Mutating a nanobody against sirohydrochlorin chelatase

The nanobody covers a surface of Sessilibacter corallicola sirohydrochlorin chelatase made of two helical stretches and the neighbouring strands and loops. Charged and polar side chains mingle there with hydrophobic ones. Every structure and outcome here is computed, and none rests on a binding measurement.

Target sequence, possibly one domain of the protein: MSNPIHENAKCLLIMAHGSRAQQANDEFAAIVEKMKPLLASYQHVEAIFLELCEPSMKRAVEKNYQLGFRKFDIYPMFFNKGKHVGVDIPNQIDACLAEFKNTDIKQLDYFGSFDSFADSMVKHIEQQ

Starting nanobody: EVQLVESGGGLVQPGGSLRLSCAASGRTFNTYGMGWYRQAPGKGRELVAGIVVSSGYRGYADSVKGRFTISRDNAKNTLYLQMNSLRPEDTAVYYCAFIILRSPYYSGDYTIYWGQGTLVTVSS

The predicted pose of the binder on its target:
């Protein structure tokens, strides 16, 4: 009984705001590529953008839905909750749920909310 | 551009097997994923099986799990669907699709390319 097939596959979409400076978007995507092999609980991981750069959440969900994904986690790579985390991302999730039948889309806590964030920044600053 | 040519369809009895092939040509170096879809008369197109290239993930519709196997040959740019234990309800036109990323590998949108379809008829 070989099981190379993942029947409950989950996709992680890591979101940045997006930038008109393409170099910044490419840098973000490269960071996400480094994370992929470390995120064993997800069958697929990719960068998405709230605006100004593709893929949007909708395009990424659509693309992966076409290949059979029905479960998505959204990780907001934002320092502050603000309107984007509190309103814009939930609205995009609601739109995707309405368009893509039988999907489960969950917003994870945003990057800036983790307990050790300040400690990590202090360590990084002090090492320079 | 990308062009896709399906082959391997035909008439087969219930319980029989068929193997579909989808040969891809053109600019395929940025392939994100590929899949088999089917459309029965008067119905919408539905996913049968799909692959995400980077992760190796393969997904199947519940109706075909355990009977169908999707696979690919990277060297030949060819996607396969092995269909076993065929049933009359599997009768449909089967299409392959390749999802191609528009930018090299960082960020960007995608395009989906479709084949012309190959008819599978399962009937006594």
């Amino acid at each position: 009984m070989s099981n190379p097939i993942h029947e409950n596959a989950k996709c992680l979409l890591i979101m940045a705001h997006g930038s008109r400076a393409q170099q910044a978007n490419d840098e973000f995507a490269a960071i996400v590529e480094k994370m992929k092999p470390l995120l064993a609980s997800y069958q697929h991981v990719e960068a998405i953008f709230l605006e100004l750069c593709e893929p949007s959440m909708k395009r990424a969900v659509e693309k992966n839905y076409q290949l059979g994904f029905r479960k998505f986690d959204i990780y907001p790579m934002f320092f502050n909750k603000g309107k984007h985390v509190g309103v814009d991302i939930p609205n995009q999730i609601d739109a995707c749920l309405a368009e893509f039948k039988n999907t489960d889309i969950k917003q994870l806590d945003y990057f800036g909310s983790f307990d050790s964030f300040a400690d990590s920044m202090v360590k990084h600053i002090e090492q320079q | 551009e990308v062009q896709l040519v399906e082959s391997g369809g035909g008439l087969v009895q219930p319980g029989g097997s068929l193997r579909l092939s989808c040969a891809a040509s053109g600019r395929t170096f940025n392939t994100y994923g590929m899949g088999w879809y089917r459309q029965a008369p008067g119905k919408g197109r539905e996913l049968v099986a799909g692959i995400v290239v980077s992760s190796g993930y393969r997904g199947y519709a519940d109706s075909v799990k355990g009977r169908f196997t999707i696979s690919r040959d990277n060297a030949k740019n060819t996607l396969y669907l092995q269909m076993n234990s065929l049933r009359p309800e599997d009768t449909a036109v089967y299409y392959c699709a390749f999802i191609i990323l528009r930018s090299p590998y960082y960020s960007g949108d995608y395009t989906i390319y479709w084949g012309q379809g190959t008819l599978v008829t399962v009937s006594s």

Numbering runs sequentially along each chain, with no antibody scheme. Each trial mutates the parent, the leading nanobody at that point, and is compared with it.

1. Q: What happens with leucine in place of Tyr57 in CDR2 and histidine in place of Asp109 in CDR3? A: Predicted binding is reduced, and the parent stays. Leucine keeps the tyrosine's contacts with target His6 and Phe69 but misses Ala9 and Gln43. Histidine lacks the aspartate's salt bridge to target Arg59. Either loss could be responsible.

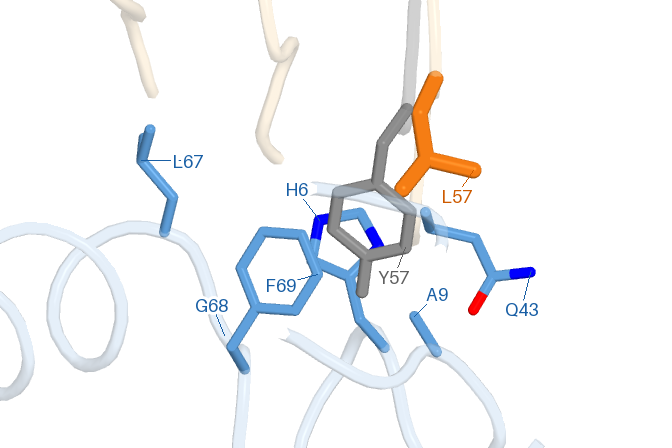
Leucine in place of Tyr57 near target His6, Ala9, Gln43 and Phe69, with the old side chain gray, the new one orange and the target blue. Each close-up shows one of several predicted models, with close polar atoms joined by dashes; the description keeps to bonds found in a majority of the models.

2. Q: How does the nanobody fare with serine in place of Met34, threonine in place of Ser55 and aspartate in place of Ser103? A: Predicted affinity is lower, so none is kept. Position 34 still grazes target Leu67, threonine preserves the hydrogen bond to the target's Gln43 backbone, and position 103 has no lasting partner. These contacts do not explain the decline.

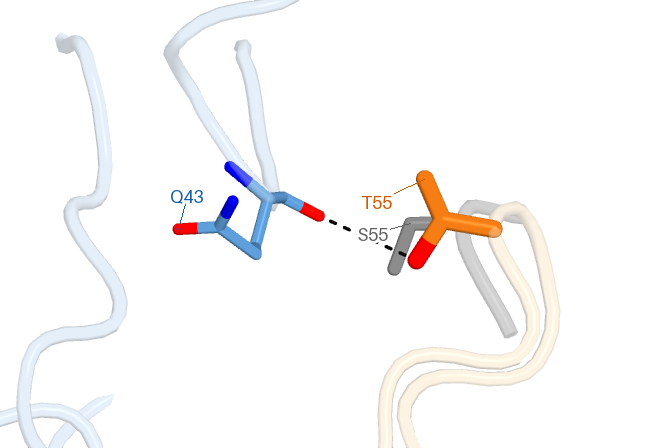
Threonine in place of Ser55, with target Gln43.

3. Q: What comes of threonine in place of Gly56 and aspartate in place of Ser103? A: The pair is predicted to be tolerated, with no clear gain, and the parent stays. Neither position holds a steady target contact before or after, which may explain the indifference.

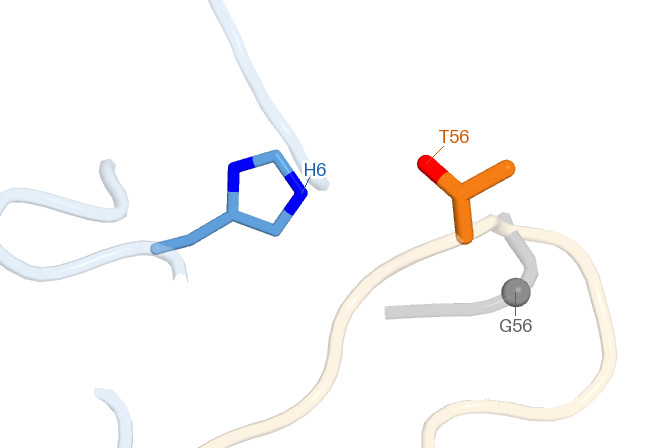
Threonine in place of Gly56, with target His6.

4. Q: What follows from leucine in place of Ser54, phenylalanine in place of Tyr57 and threonine in place of Tyr110? A: The set is predicted to be severely damaging and is dropped. In the parent, Tyr110 lies against target Arg59 and Lys63, Tyr57 meets Phe69, and Ser54 skims Lys36 and His44. The variant cannot be placed reliably, so its contacts are unknown and no single mutation can be blamed.

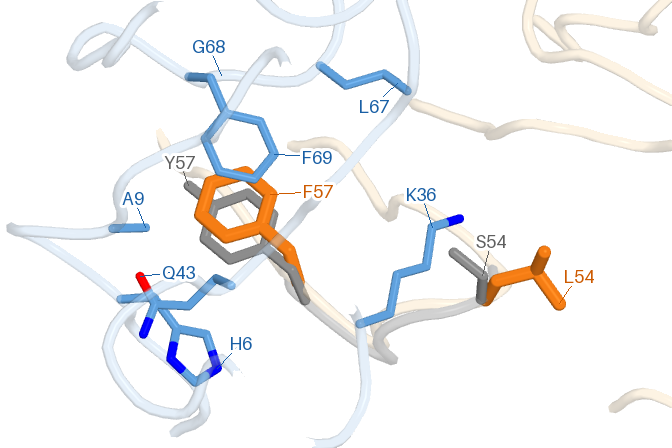
Phenylalanine in place of Tyr57 and leucine in place of Ser54, with target His6, Lys36, Gln43 and Phe69.

5. Q: What does valine in place of Ser55 do in CDR2? A: Predicted binding is essentially unchanged, and serine stays. Valine has no hydroxyl to bond with the backbone of target Gln43, and only brushes that residue and His44. The hydrogen bond appears dispensable.

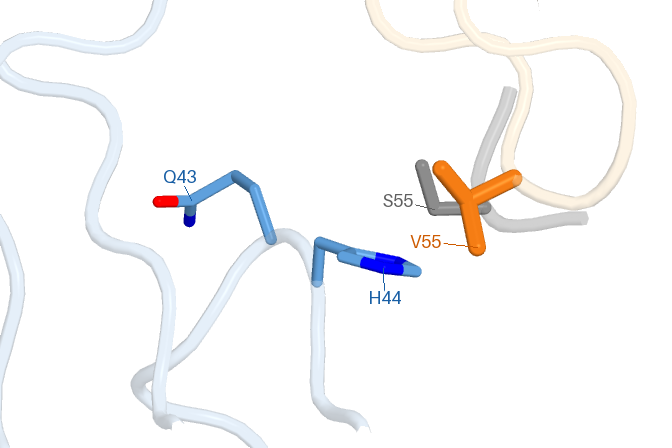
Valine in place of Ser55, with target Gln43 and His44.

6. Q: What is the effect of leucine in place of Val52, isoleucine in place of Tyr57 and serine in place of Tyr110? A: The variant is inferior by the score and is set aside. Leucine keeps valine's partners, target His44, Leu67 and Phe69, while isoleucine leaves Phe69 for the target's Asn3 and Ile5. Serine gives up the tyrosine's hydrogen bonds to target Arg59 and Glu62 and scarcely reaches Arg59 or Lys63. Lost ring packing is a plausible cause.

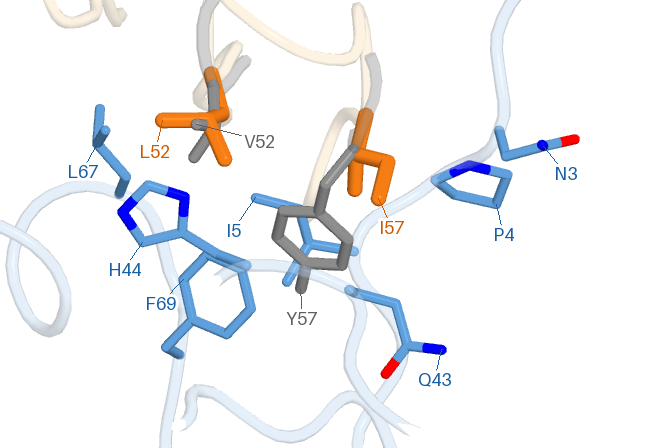
Isoleucine in place of Tyr57 and leucine in place of Val52, with target Asn3, Ile5, His44, Leu67 and Phe69.

7. Q: How does phenylalanine in place of Gly33 in CDR1 turn out? A: The predicted effect is strongly negative, and glycine stays. It sits just within reach of target Leu67, whereas the variant has no dependable binding mode. A ring may not fit there, or the loop may need glycine's backbone freedom.

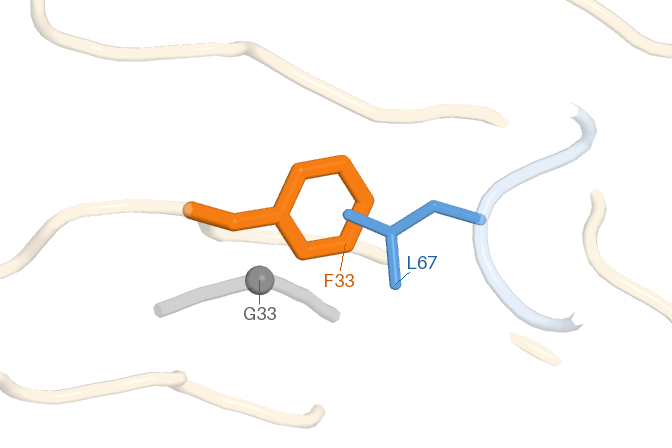
Phenylalanine in place of Gly33, with target Leu67.

8. Q: What about tyrosine in place of Gly35? A: Predicted affinity is far lower, and the mutation is discarded. This glycine also lies lightly against target Leu67, and no trustworthy complex emerges with tyrosine. Crowding is a reasonable inference, since a small residue can matter for the room it leaves.

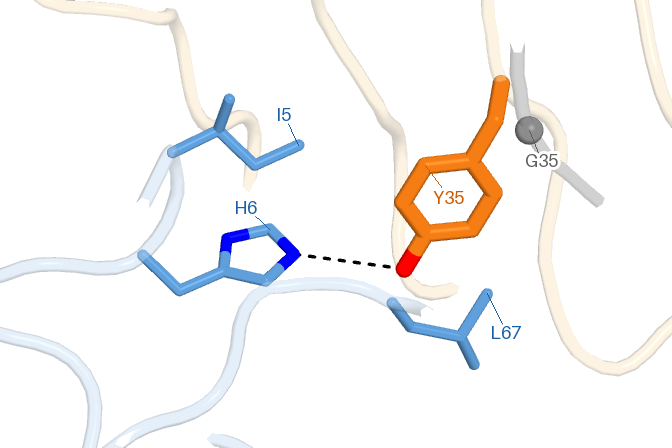
Tyrosine in place of Gly35, with target Ile5, His6 and Leu67.

9. Q: What results from serine in place of Tyr32, isoleucine in place of Met34 and aspartate in place of Gly108? A: Predicted binding is greatly reduced, so the parent stays. Its Tyr32 nestles among target His44, Lys63, Asn64 and Leu67, its Met34 grazes Leu67, and its Gly108 bonds backbone to backbone with Glu54. The variant's placement is uncertain. Removing the ring is a likely contributor, though not tested alone.

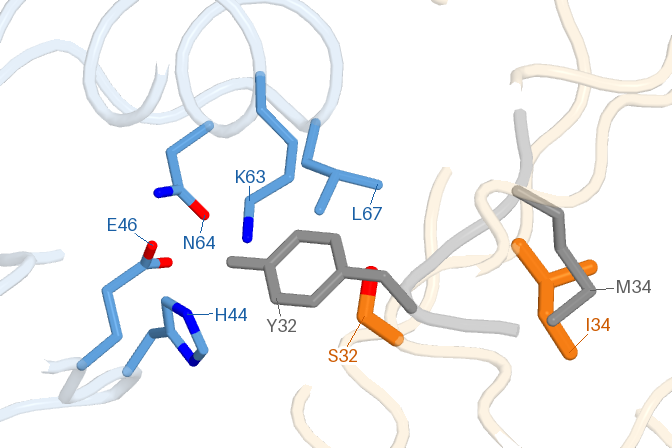
Serine in place of Tyr32 and isoleucine in place of Met34, with target His44, Glu46, Lys63, Asn64 and Leu67.

10. Q: What does glutamine in place of Gly59 do in CDR2? A: It is predicted to be advantageous, and the variant becomes the parent. Glycine has no steady partner, but glutamine reaches target Gly68 and hydrogen bonds to the backbone of Leu67. Its length and amide seem suited to this exposed backbone. The gain comes even though the nanobody's Ser55 loses its bond to target Gln43.

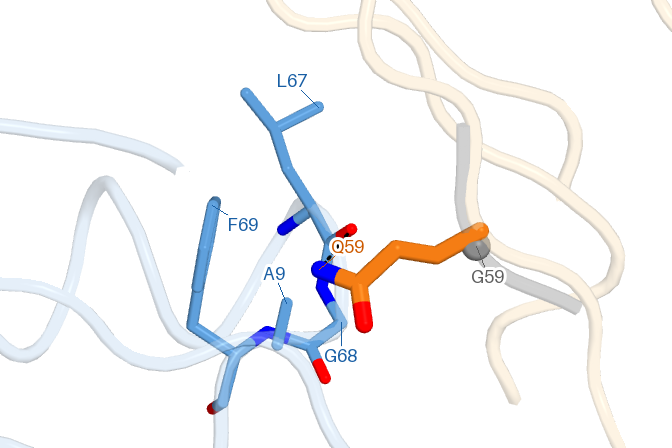
Glutamine in place of Gly59, with target Leu67, Gly68 and Phe69.

11. Q: What happens with alanine in place of Tyr32, proline in place of Gly35 and valine in place of Ile99? A: The variant is far inferior by the score, and none is retained. Of the ring's packing and hydrogen bonds, alanine keeps only a faint touch on target Leu67. Valine holds Leu67 but loses target Lys63, and proline skims Gln66. Thinner packing probably contributes, and proline may also strain the backbone.

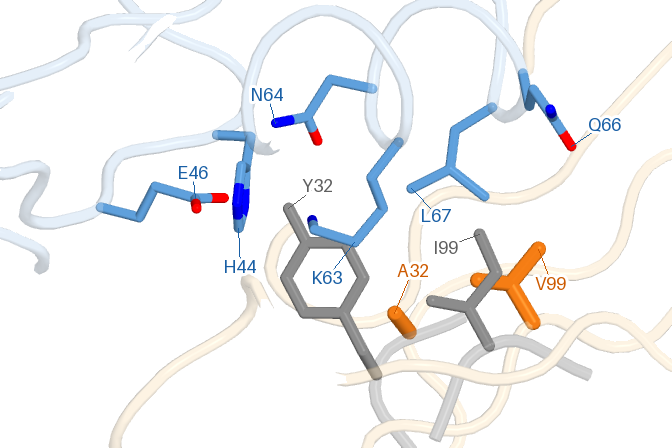
Alanine in place of Tyr32 and valine in place of Ile99, with target His44, Lys63, Asn64 and Leu67.

12. Q: What comes of glutamine in place of Tyr57 and phenylalanine in place of Tyr110? A: Predicted affinity is higher, and both pass into the new parent. Glutamine keeps target Ala9 and Gln43 but loses Phe69. Phenylalanine gives up the hydroxyl's hydrogen bonds yet rests on target Arg59, Glu62 and Lys63, whose long side chains offer hydrocarbon surface beneath their charged tips. The ring seems sufficient, though neither mutation can be credited separately.

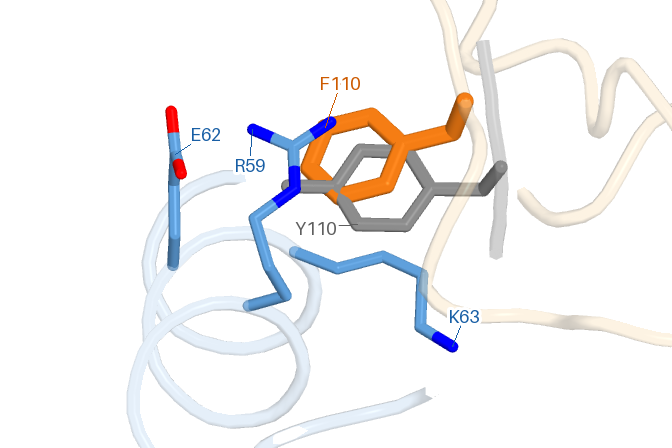
Phenylalanine in place of Tyr110, with target Arg59, Glu62 and Lys63.

13. Q: How does the nanobody fare with phenylalanine in place of Tyr32, tyrosine in place of Gln57 and phenylalanine in place of Ser107? A: Predicted binding is improved, and all three are carried forward. Phe32 keeps the old ring's packing without its hydrogen bonds, and Tyr57 regains target Phe69. At 107, serine's bonds to target Glu46 and Lys63 give way to packing against Asp26, Ala29, Phe49 and Pro55. Covering this partly hydrophobic patch may help, but the gain belongs to the set.

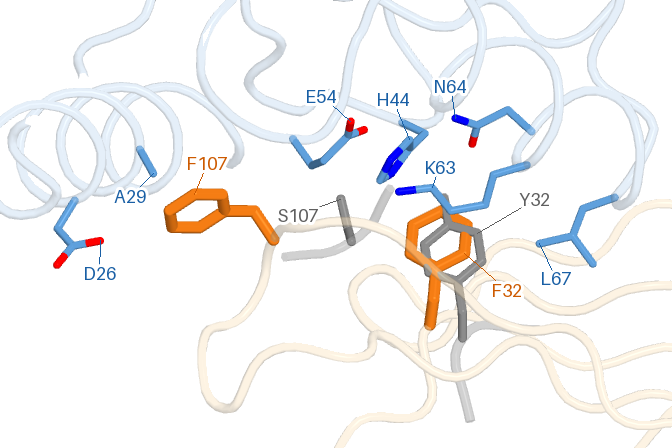
Phenylalanines in place of Tyr32 and Ser107, with target Asp26, Ala29, His44, Lys63, Asn64 and Leu67.

14. Q: What follows from serine in place of Phe32 and lysine in place of Asp109? A: The pair is predicted to be highly damaging and is dropped, with no reliable complex to inspect. Serine removes the ring lying against target His44 and Leu67, and lysine puts a positive charge where aspartate pairs with target Arg59. Both could plausibly hurt.

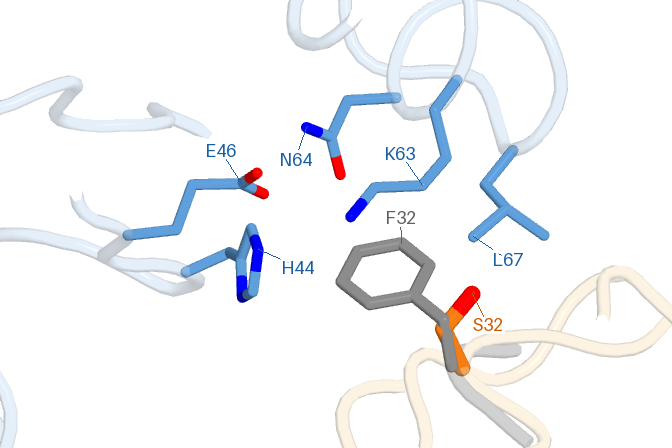
Serine in place of Phe32, with target His44, Lys63, Asn64 and Leu67.

15. Q: What does leucine in place of Arg102 do in CDR3? A: The predicted effect is neutral, and arginine stays. Leucine removes a positive charge near target Arg59 but finds no steady partner. That repulsion may be weak, or its relief may be offset as the nanobody's Tyr105 and Tyr106 lose contacts.

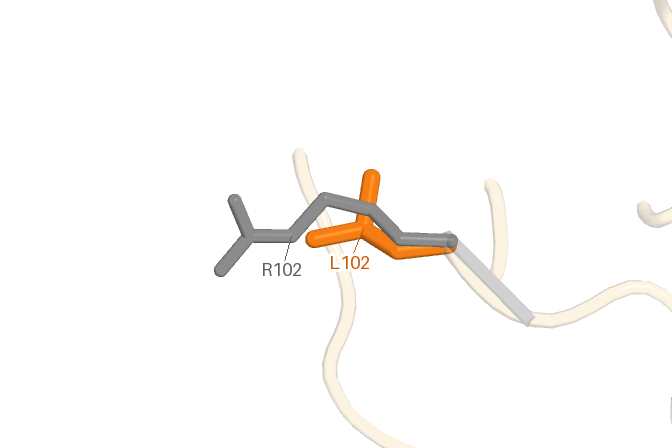
Leucine in place of Arg102, with no target residue near enough to draw.

16. Q: What results from arginine in place of Ser54, threonine in place of Arg58 and asparagine in place of Ser103? A: Predicted affinity is much lower, and the parent stays. Where serine only skims the surface, arginine forms a salt bridge with target Glu33 but also approaches the like charge of Lys36. Positions 58 and 103 remain without steady partners. Repulsion may contribute, as may contacts lost by the nanobody's Val52, Tyr105 and Tyr106.

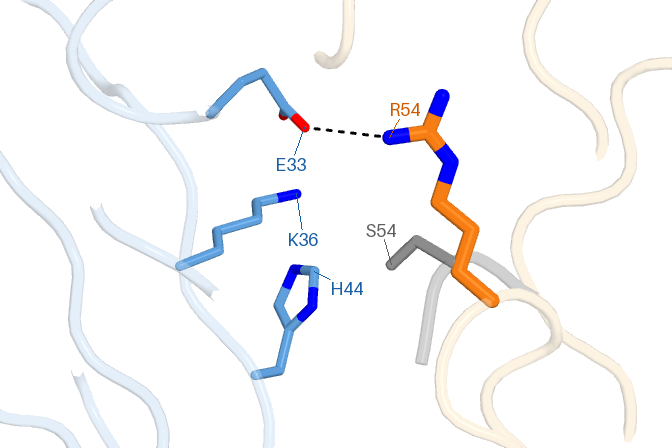
Arginine in place of Ser54, with target Glu33, Lys36 and His44.

17. Q: What is the effect of tryptophan in place of Phe32, lysine in place of Tyr57 and leucine in place of Gln59? A: Predicted binding is sharply reduced, so none is kept. Tryptophan meets the same target residues as phenylalanine. Lysine keeps target Gln43 but loses Ala9 and Phe69, while leucine shifts from Gly68 to Phe69. These modest changes do not account for so large a fall.

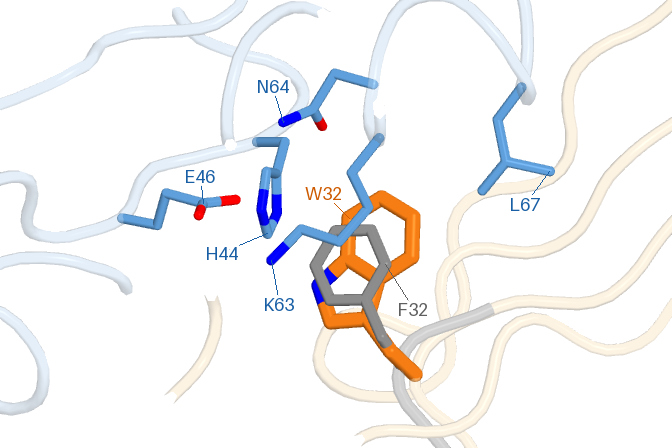
Tryptophan in place of Phe32, with target His44, Lys63, Asn64 and Leu67.

18. Q: What happens with threonine in place of Ile99, lysine in place of Tyr106 and glutamate in place of Phe110? A: The predicted effect is strongly negative, and the parent stays. Its Ile99 lies against target Lys63, Gln66 and Leu67, its Tyr106 bonds to the backbone of Ala29 and Ala30, and its Phe110 covers Arg59, Glu62 and Lys63. The variant has no credible placement, perhaps because so much hydrophobic CDR3 surface turns polar at once.

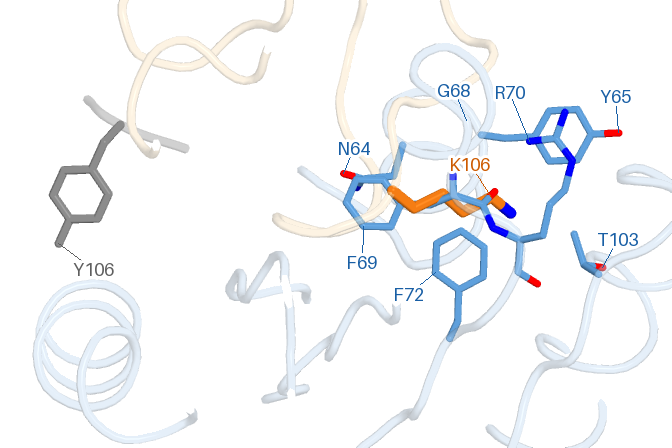
Lysine in place of Tyr106, with the variant laid onto the parent's pose and target Asn64, Tyr65, Phe69 and Arg70 drawn.

The best design overall comes from trial 13. It differs from the start by Phe32, Gln59, Phe107 and Phe110, and is far superior by the score, although its modelled interface is only moderately certain.

Final nanobody: EVQLVESGGGLVQPGGSLRLSCAASGRTFNTFGMGWYRQAPGKGRELVAGIVVSSGYRQYADSVKGRFTISRDNAKNTLYLQMNSLRPEDTAVYYCAFIILRSPYYFGDFTIYWGQGTLVTVSS

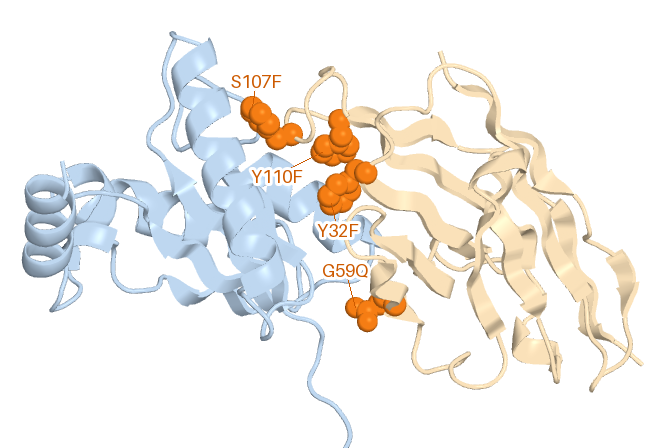
The whole final complex, with the target pale blue, the nanobody pale orange and side chains that differ from the start as orange spheres.

Against this target, the predictions favor hydrophobic packing around Lys63 and Leu67. The nanobody supplies it with phenylalanine at 32, supported by Ile99 and framework Leu47. Its Phe110 covers the target's Arg59, Glu62 and Lys63, and its Phe107 reaches target Phe49 and Pro55. Those three rings arrive in combinations, so their separate worth is unknown. The only gain traced to one mutation is glutamine at 59, beside target Gly68. Around this core, the design keeps Val52 and Tyr57 against target Phe69, Tyr106 along the helix at Ala29, and Asp109 paired with target Arg59.

The predictions argue most directly against bulky rings in place of the nanobody's Gly33 or Gly35. With less certainty, since other mutations accompany them, they disfavor small residues at 32, small or charged ones at 110, large ones at 54 and loss of the acid at 109. Nanobody positions 55, 56, 102 and 103 each accept a substitution with little predicted change.